Interviewer: The target is a restriction endonuclease from Bacillota, possibly a single domain of it: MSGDYGIDVIARRKGLTIGIQAKRYSDKVPNKAVQEVIAGIAYYKLDQGLVITNNYFTKQAQNQAKGTNVLLWDRDMLQQKLHEMYGNIENY

The starting minibinder is: MSFEIEPRTRRTKDGEERPVIIVRLDNGDVWELEILSEDVARFLSPDRWQALAELLSLEFEER

Predicted complex (target, then binder):
């Protein structure tokens, strides 16, 4: 079962709260995922939204996230971030 | 590099207990990761929780 209101993890640090939805390997992630996170961060009163996938987002999802406080991390971004941090580690 | 992972529980205002992972990074950032999805909890190892916290610290640097 997905987490409450589309949020799988709430990450908290001093001065910042982030609602995270993790989409596992499947088809491209649609704009509905962004809509779910927008609603979830509003419900939990969080500062930021984040959708993480080991796949890619549809164009509609990317467009819907523009101008919102929801960030999208796709497969390429995750691989680049992990490479910058740990070197040549393959992502799953 | 070193880190500390400390599992805890957090009570919601509805009285529900949720697992929480505390990740303390070498740069002084402390992340509290409250887990709302049982599926996500089963698939994340301790090193993946650390990686998540480190990526979040890089993306959302405090000013």
């Amino acid at each position: 079962m997905s987490g409450d209101y589309g949020i799988d993890v709430i990450a908290r640090r001093k001065g910042l709260t982030i609602g995270i939805q993790a989409k596992r390997y499947s088809d491209k992630v649609p704009n509905k995922a962004v809509q779910e996170v927008i609603a979830g961060i509003a419900y939990y009163k969080l500062d930021q939204g984040l959708v993480i996938t080991n796949n890619y987002f549809t164009k509609q999802a990317q467009n819907q996230a523009k101008g919102t406080n929801v960030l999208l991390w796709d497969r390429d971004m995750l691989q680049q971030k992990l490479h910058e941090m740990y070197g040549n580690i393959e992502n799953y | 590099m070193s880190f500390e992972i400390e599992p805890r529980t957090r009570r919601t205002k509805d009285g529900e207990e949720r697992p929480v992972i505390i990740v303390r990074l070498d740069n002084g950032d402390v992340w509290e990761l409250e887990i709302l999805s049982e599926d996500v909890a089963r698939f994340l190892s301790p090193d993946r929780w650390q990686a998540l916290a480190e990526l979040l610290s890089l993306e959302f640097e405090e000013r």

All structures and binding outcomes here are computed, not measured.

The first trial is D39N in the binder. My claim is that the variant and the starting design bind about equally. True or false?

Designer: True, as predicted. Position 39, in the binder's first helix, makes no lasting target contact as aspartate or asparagine, so its charge seems to matter little. The starting design remains the parent sequence, our best so far.

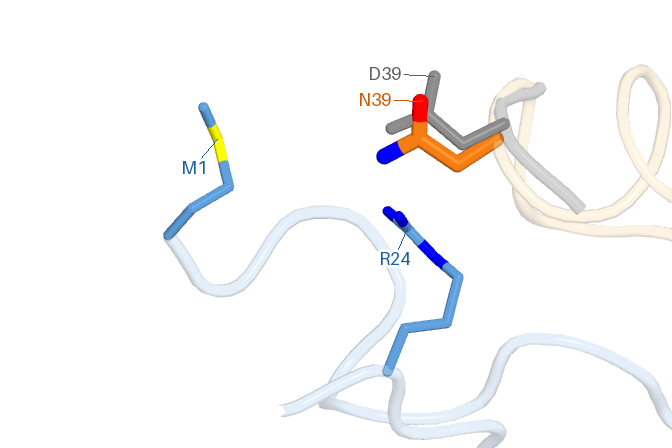
Binder substitution D39N with target M1 and R24, showing the old side chain in gray, the new one in orange and target residues in blue. Each close-up shows one of several predicted models, with close polar atoms joined by dashes; the text follows the consensus of the predictions, so the two can differ.

Interviewer: Do A51V, E54A, L55P and L56P together reduce affinity?

Designer: Yes, predicted affinity falls sharply, and the variant cannot be reliably placed on the target. In the parent sequence, these second-helix residues cover target I20, W73, K81, M85 and Y86. Proline lacks the backbone NH that a helix needs, so consecutive prolines plausibly disrupt this surface, though their effect isn't isolated.

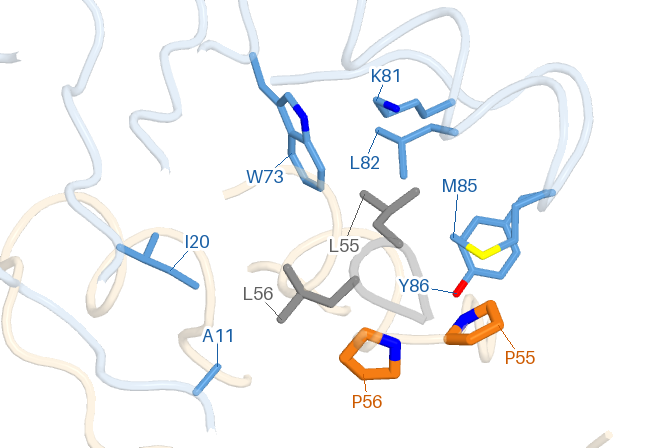
L55P and L56P laid onto the earlier pose, with target I20, W73, K81 and M85.

Interviewer: Explain what E32D, L36V, S37D and E62N do to binding.

Designer: They enhance predicted binding, and all four enter the parent sequence. On the binder's third strand, D32 keeps its backbone hydrogen bond to target R12 and adds a salt bridge. In the following loop, V36 gives up target I7 and Y44, and D37 sits near the like charges of target D4 and D8, but both keep their backbone bonds to D8. Binder N62 makes no steady contact, while neighboring R63 gains hydrogen bonds to target R13 and Q48. The new polar contacts may outweigh the lost packing, but no single substitution can take the credit.

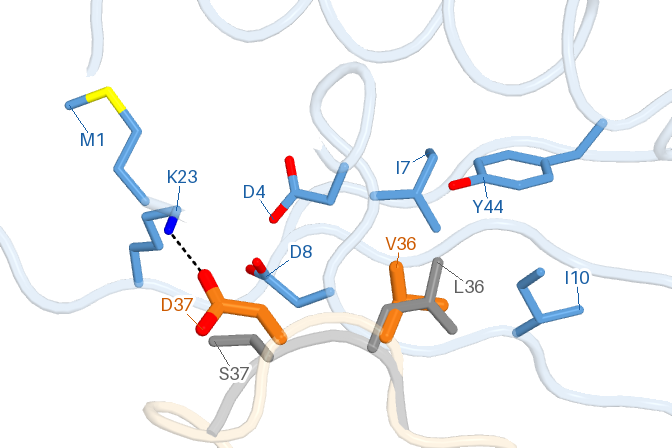
L36V and S37D with target D4, I7, D8, I10 and Y44.

Interviewer: Tell me if D14F compromises binding.

Designer: No, predicted binding is about the same. The loop aspartate has no stable partner, and phenylalanine only grazes target Y43, probably burying too little surface to help. D14 stays.

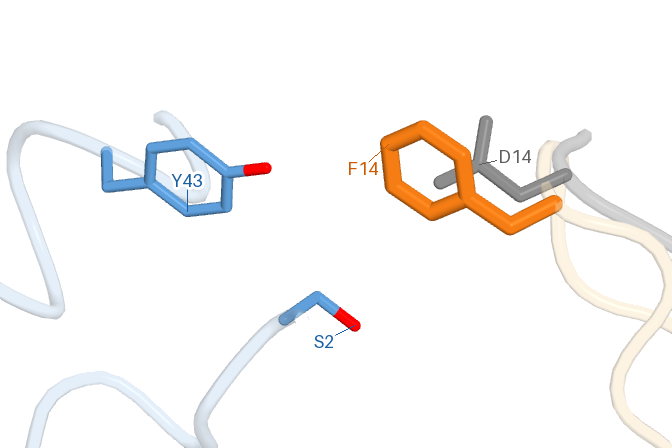
D14F with target S2 and Y43.

Interviewer: Before I put L55F on the order sheet, does it hurt binding?

Designer: No, it's predicted to be essentially neutral. This second-helix leucine already rests against target W73, K81 and M85. Phenylalanine also reaches target L82, so the patch appears to accept a larger hydrophobic group without rewarding it. L55 stays.

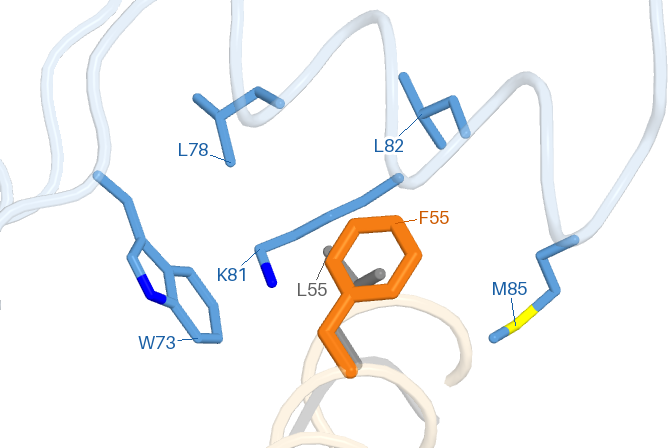
L55F with target W73, K81, L82 and M85.

Interviewer: If you tried E34S, V36T, D37S and E59L, what would you anticipate?

Designer: A large decline in predicted binding. Binder positions 34 and 32 both lose their salt bridges to target R12. L59 still lies against target L71 and W73 but cannot pair with K81. Binder T36 and S37 add hydrogen bonds around target D8, which apparently fail to make up for the missing charge pairs.

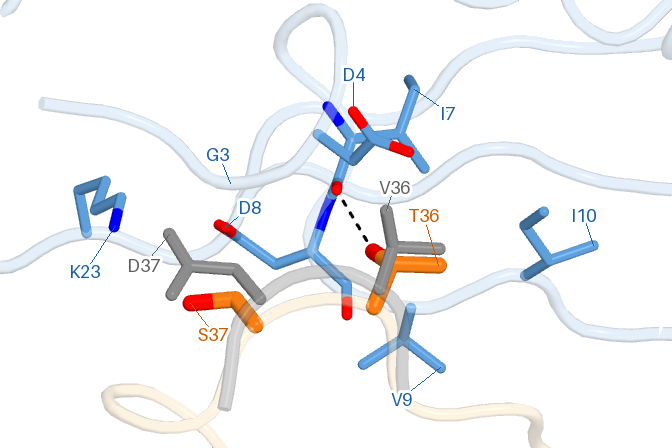
V36T and D37S with target D4, I7, D8 and I10.

Interviewer: I claim the E54R variant and the parent sequence bind about equally. True or false?

Designer: False; the variant is predicted to bind better and becomes the parent sequence. In the second helix, arginine keeps the contact with target M85 but gives up glutamate's packing and hydrogen bond with target Y86. Binder Q50 now bonds to that tyrosine instead. This exchange may help, though the contacts don't fully explain the gain.

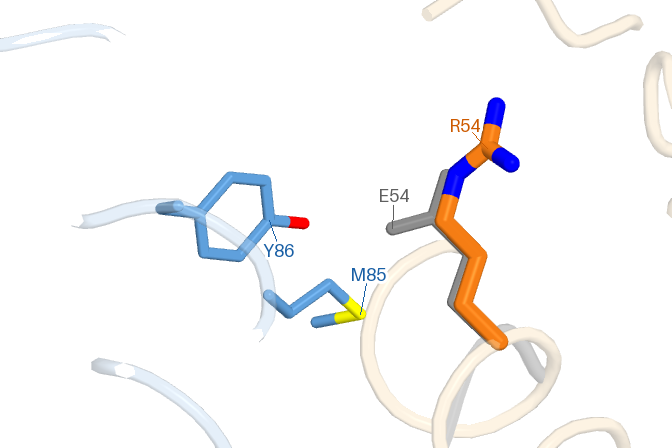
E54R with target M85 and Y86.

Interviewer: Does E17L reduce affinity?

Designer: No, it leaves computed affinity about as it is. Neither side chain engages the target from this second-strand position, and E17 is retained.

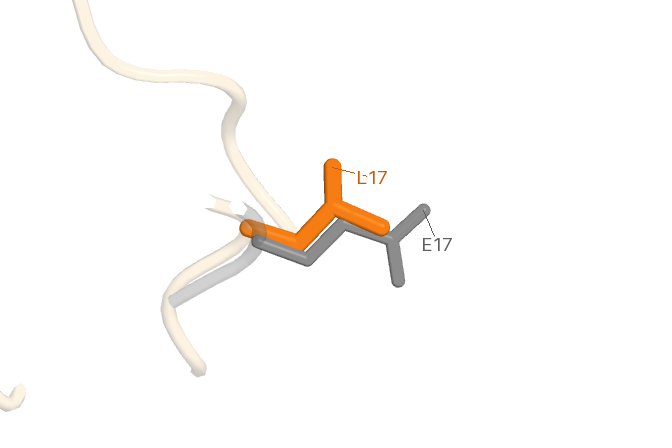
E17L, with no target residue near enough to draw.

Interviewer: Explain the effect of D32E, L33Y, V36K and R63K.

Designer: They impair predicted binding. Binder E32 keeps its charge but loses the salt bridge to target R12, suggesting that side-chain length matters. K63 loses arginine's contacts with target L16 and Q48. Binder Y33 and K36 newly reach target V9 and Y44, respectively, but that doesn't rescue the combination.

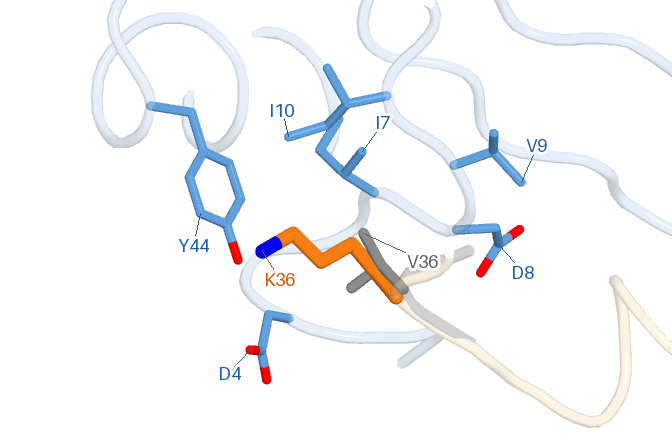
V36K with target D4, D8, I10 and Y44.

Interviewer: Tell me if M1R, L52M, E59Y and R63K compromise binding.

Designer: Yes, modelled binding is compromised. Binder residue 1 leaves target Y86, M52 only brushes target I20, and Y59 keeps its packing but forfeits the salt bridge to target K81. K63 retains just a faint contact with target R13. Any of these losses could contribute.

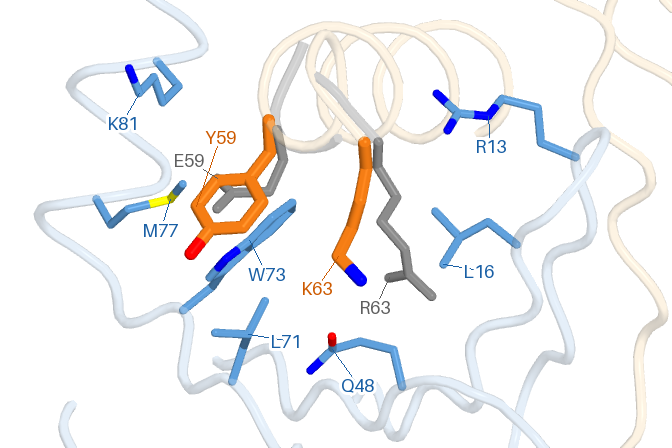
E59Y and R63K with target R13, L16, Q48, L71, W73 and K81.

Interviewer: Before I order R10E, does it hurt binding?

Designer: Yes, predicted binding suffers. Binder R10, on the first strand, lies close to target R12, so reversing its charge looks attractive. Yet glutamate finds no steady partner, and binder D32 loses its bridge to R12. The bond from binder Q50 to target Y86 also goes. Another acid may unsettle the nearby arrangement of charges.

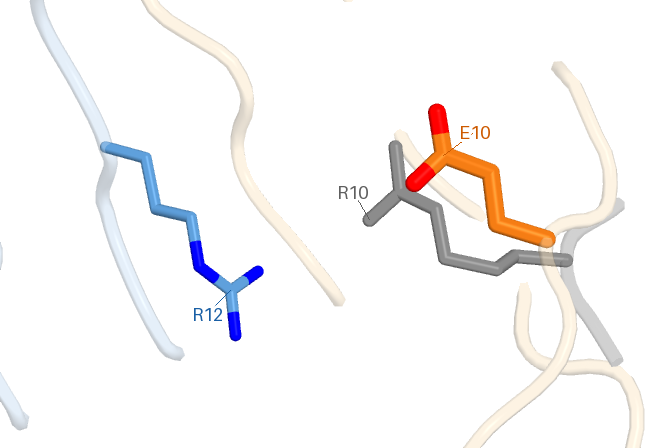
R10E with target R12.

Interviewer: What would you anticipate from D32A?

Designer: A predicted decline. Alanine preserves the backbone hydrogen bond to target R12 but has no carboxylate for the salt bridge. As a lone substitution, it supports a role for the aspartate side chain, although binder Q50 also lets go of target Y86.

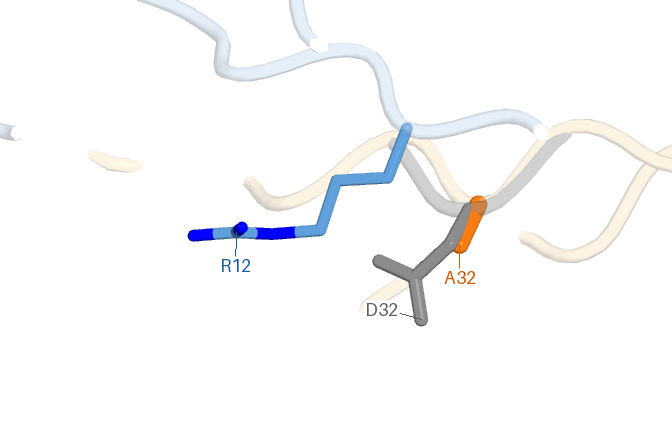
D32A with target R12.

Interviewer: The D32G variant and the parent sequence bind about equally. True or false?

Designer: False; the variant is predicted to bind worse. The contacts change as they do with alanine. Glycine may also loosen the strand, but the missing salt bridge to target R12 offers an explanation common to both.

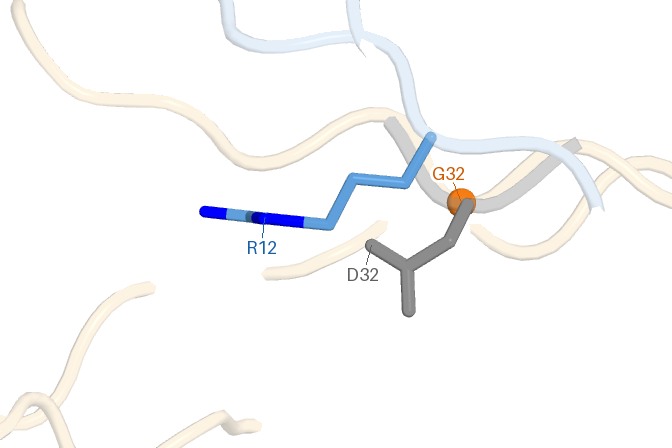
D32G with target R12.

Interviewer: Does W31Q reduce affinity?

Designer: Yes, expected affinity drops greatly, and no dependable bound arrangement emerges. From the third strand, the tryptophan spreads across target A11, R12, R13 and I18. Smaller, polar glutamine cannot supply that broad ring surface, which suggests W31 is an anchor.

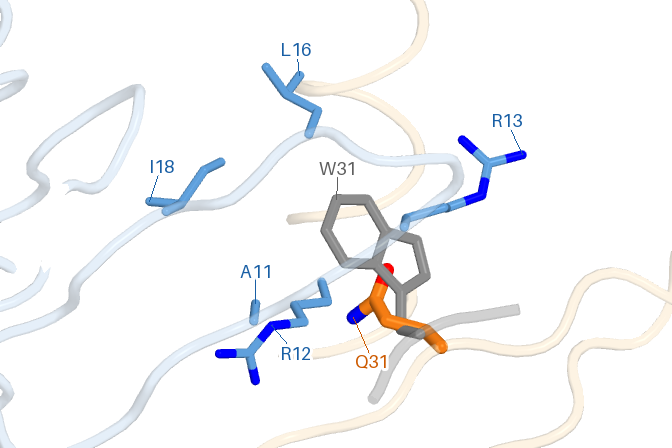
W31Q with target A11, R12, R13 and I18.

Interviewer: Explain what R18F, D32I, A51V and L55V do.

Designer: They weaken computed binding. Binder positions 18 and 51 have marginal contacts to begin with, and V55 keeps leucine's partners. I32 loses the salt bridge to target R12, and binder E59 slips off target L71. The missing bridge fits the other results at position 32, though it isn't isolated here.

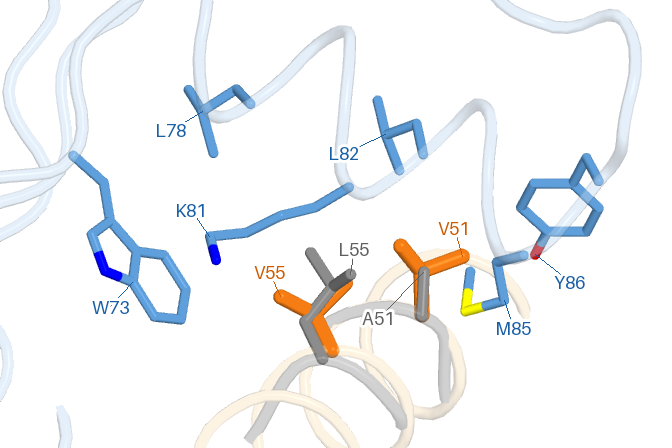
L55V and A51V with target W73, K81, L82, M85 and Y86.

Interviewer: Tell me if M1Y, Q50Y, E59P and F60L compromise binding.

Designer: Yes, severely, according to the prediction. Both new tyrosines lose contact with target Y86. P59 gives up the salt bridge to target K81 and may distort the second helix. Binder F60 nestles among target L16, I18, Q48 and L71, whereas leucine touches I18 and W73 and loses the backbone bond to target R13. This end of the binder seems to sit differently.

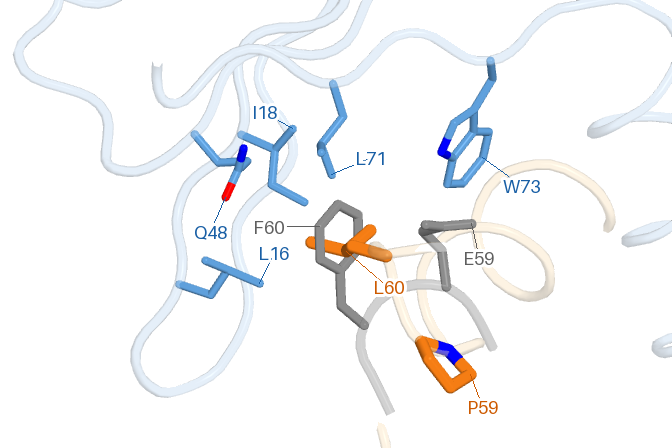
F60L and E59P, with the old binder laid onto the new pose, beside target L16, I18, Q48, L71 and W73.

Interviewer: Before L33I goes on the order sheet, does it hurt binding?

Designer: Yes, binding is predicted to suffer. Leucine sits against target A11 from the third strand, while isoleucine only skims target V9, I10 and A11. The two are the same size, so branching closer to the backbone probably spoils the fit.

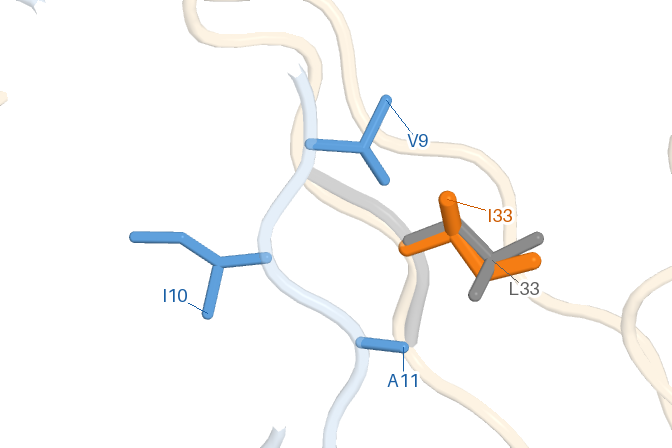
L33I with target V9, I10 and A11.

Interviewer: If you tried L52N, what would you expect?

Designer: A decline in modelled binding. This second-helix leucine meets target I20, a nonpolar contact that asparagine doesn't maintain. Binder W49 also loses target V9, so L52 may support the surrounding hydrophobic cluster.

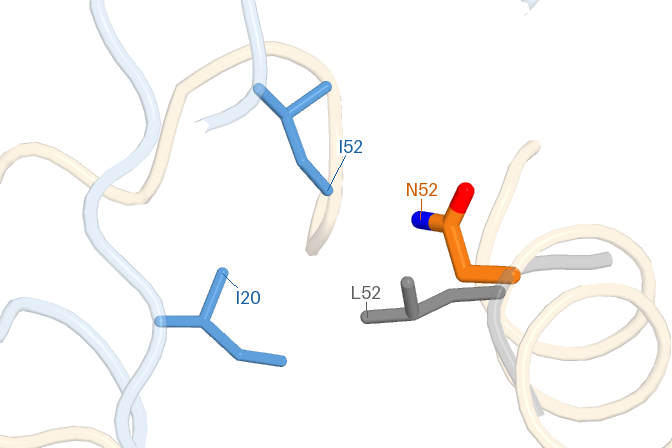
L52N with target I20 and I52.

Interviewer: With V30A, W31L, D37S and R63Y, the variant binds about as well as the parent sequence. True or false?

Designer: False; predicted binding is far worse. Position 30 stays peripheral, but L31 retains only target R13 among tryptophan's partners. S37 gains a hydrogen bond to target D8 while losing the salt bridge that D37 makes to target K23 in the current parent sequence. Y63 disengages, and binder D32 loses its bridge to target R12. Losing tryptophan is a plausible contributor, given W31Q, but the effects can't be separated.

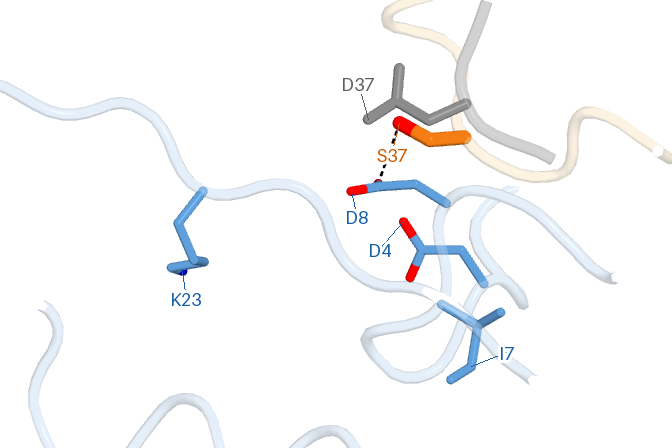
D37S with target D4, I7, D8 and K23.

Interviewer: Which design is best overall?

Designer: The one carrying E32D, L36V, S37D, E54R and E62N. It is predicted to bind far better than the start, with a confidently modelled interface: MSFEIEPRTRRTKDGEERPVIIVRLDNGDVWDLEIVDEDVARFLSPDRWQALARLLSLEFENR

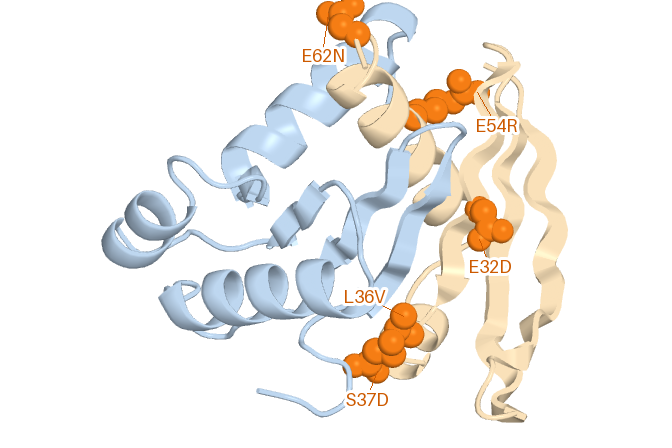
The final complex, with the target pale blue, the binder pale orange and side chains that differ from the start as orange spheres.

Interviewer: What does this target want from a binder?

Designer: The predictions favor a strand and loop whose backbone pairs with target D8, I10 and R12. Along that strand, they favor a broad aromatic ring at binder 31, leucine at 33, and the acids D32 and E34 facing target R12.

In the binder's second helix, they favor nonpolar L52 and L56 against target I20, leucine or phenylalanine at 55, and arginine over glutamate at 54. Binder E59 pairs with target K81, F60 covers the patch around target I18, and R63 reaches target R13 and Q48. Support for positions 34, 56, 59, 60 and 63 comes only from combined substitutions.

The predictions argue against prolines in that helix, shrinking W31, making position 52 polar or removing the aspartate at 32. They also favor keeping binder R10, despite its closeness to a like charge on the target.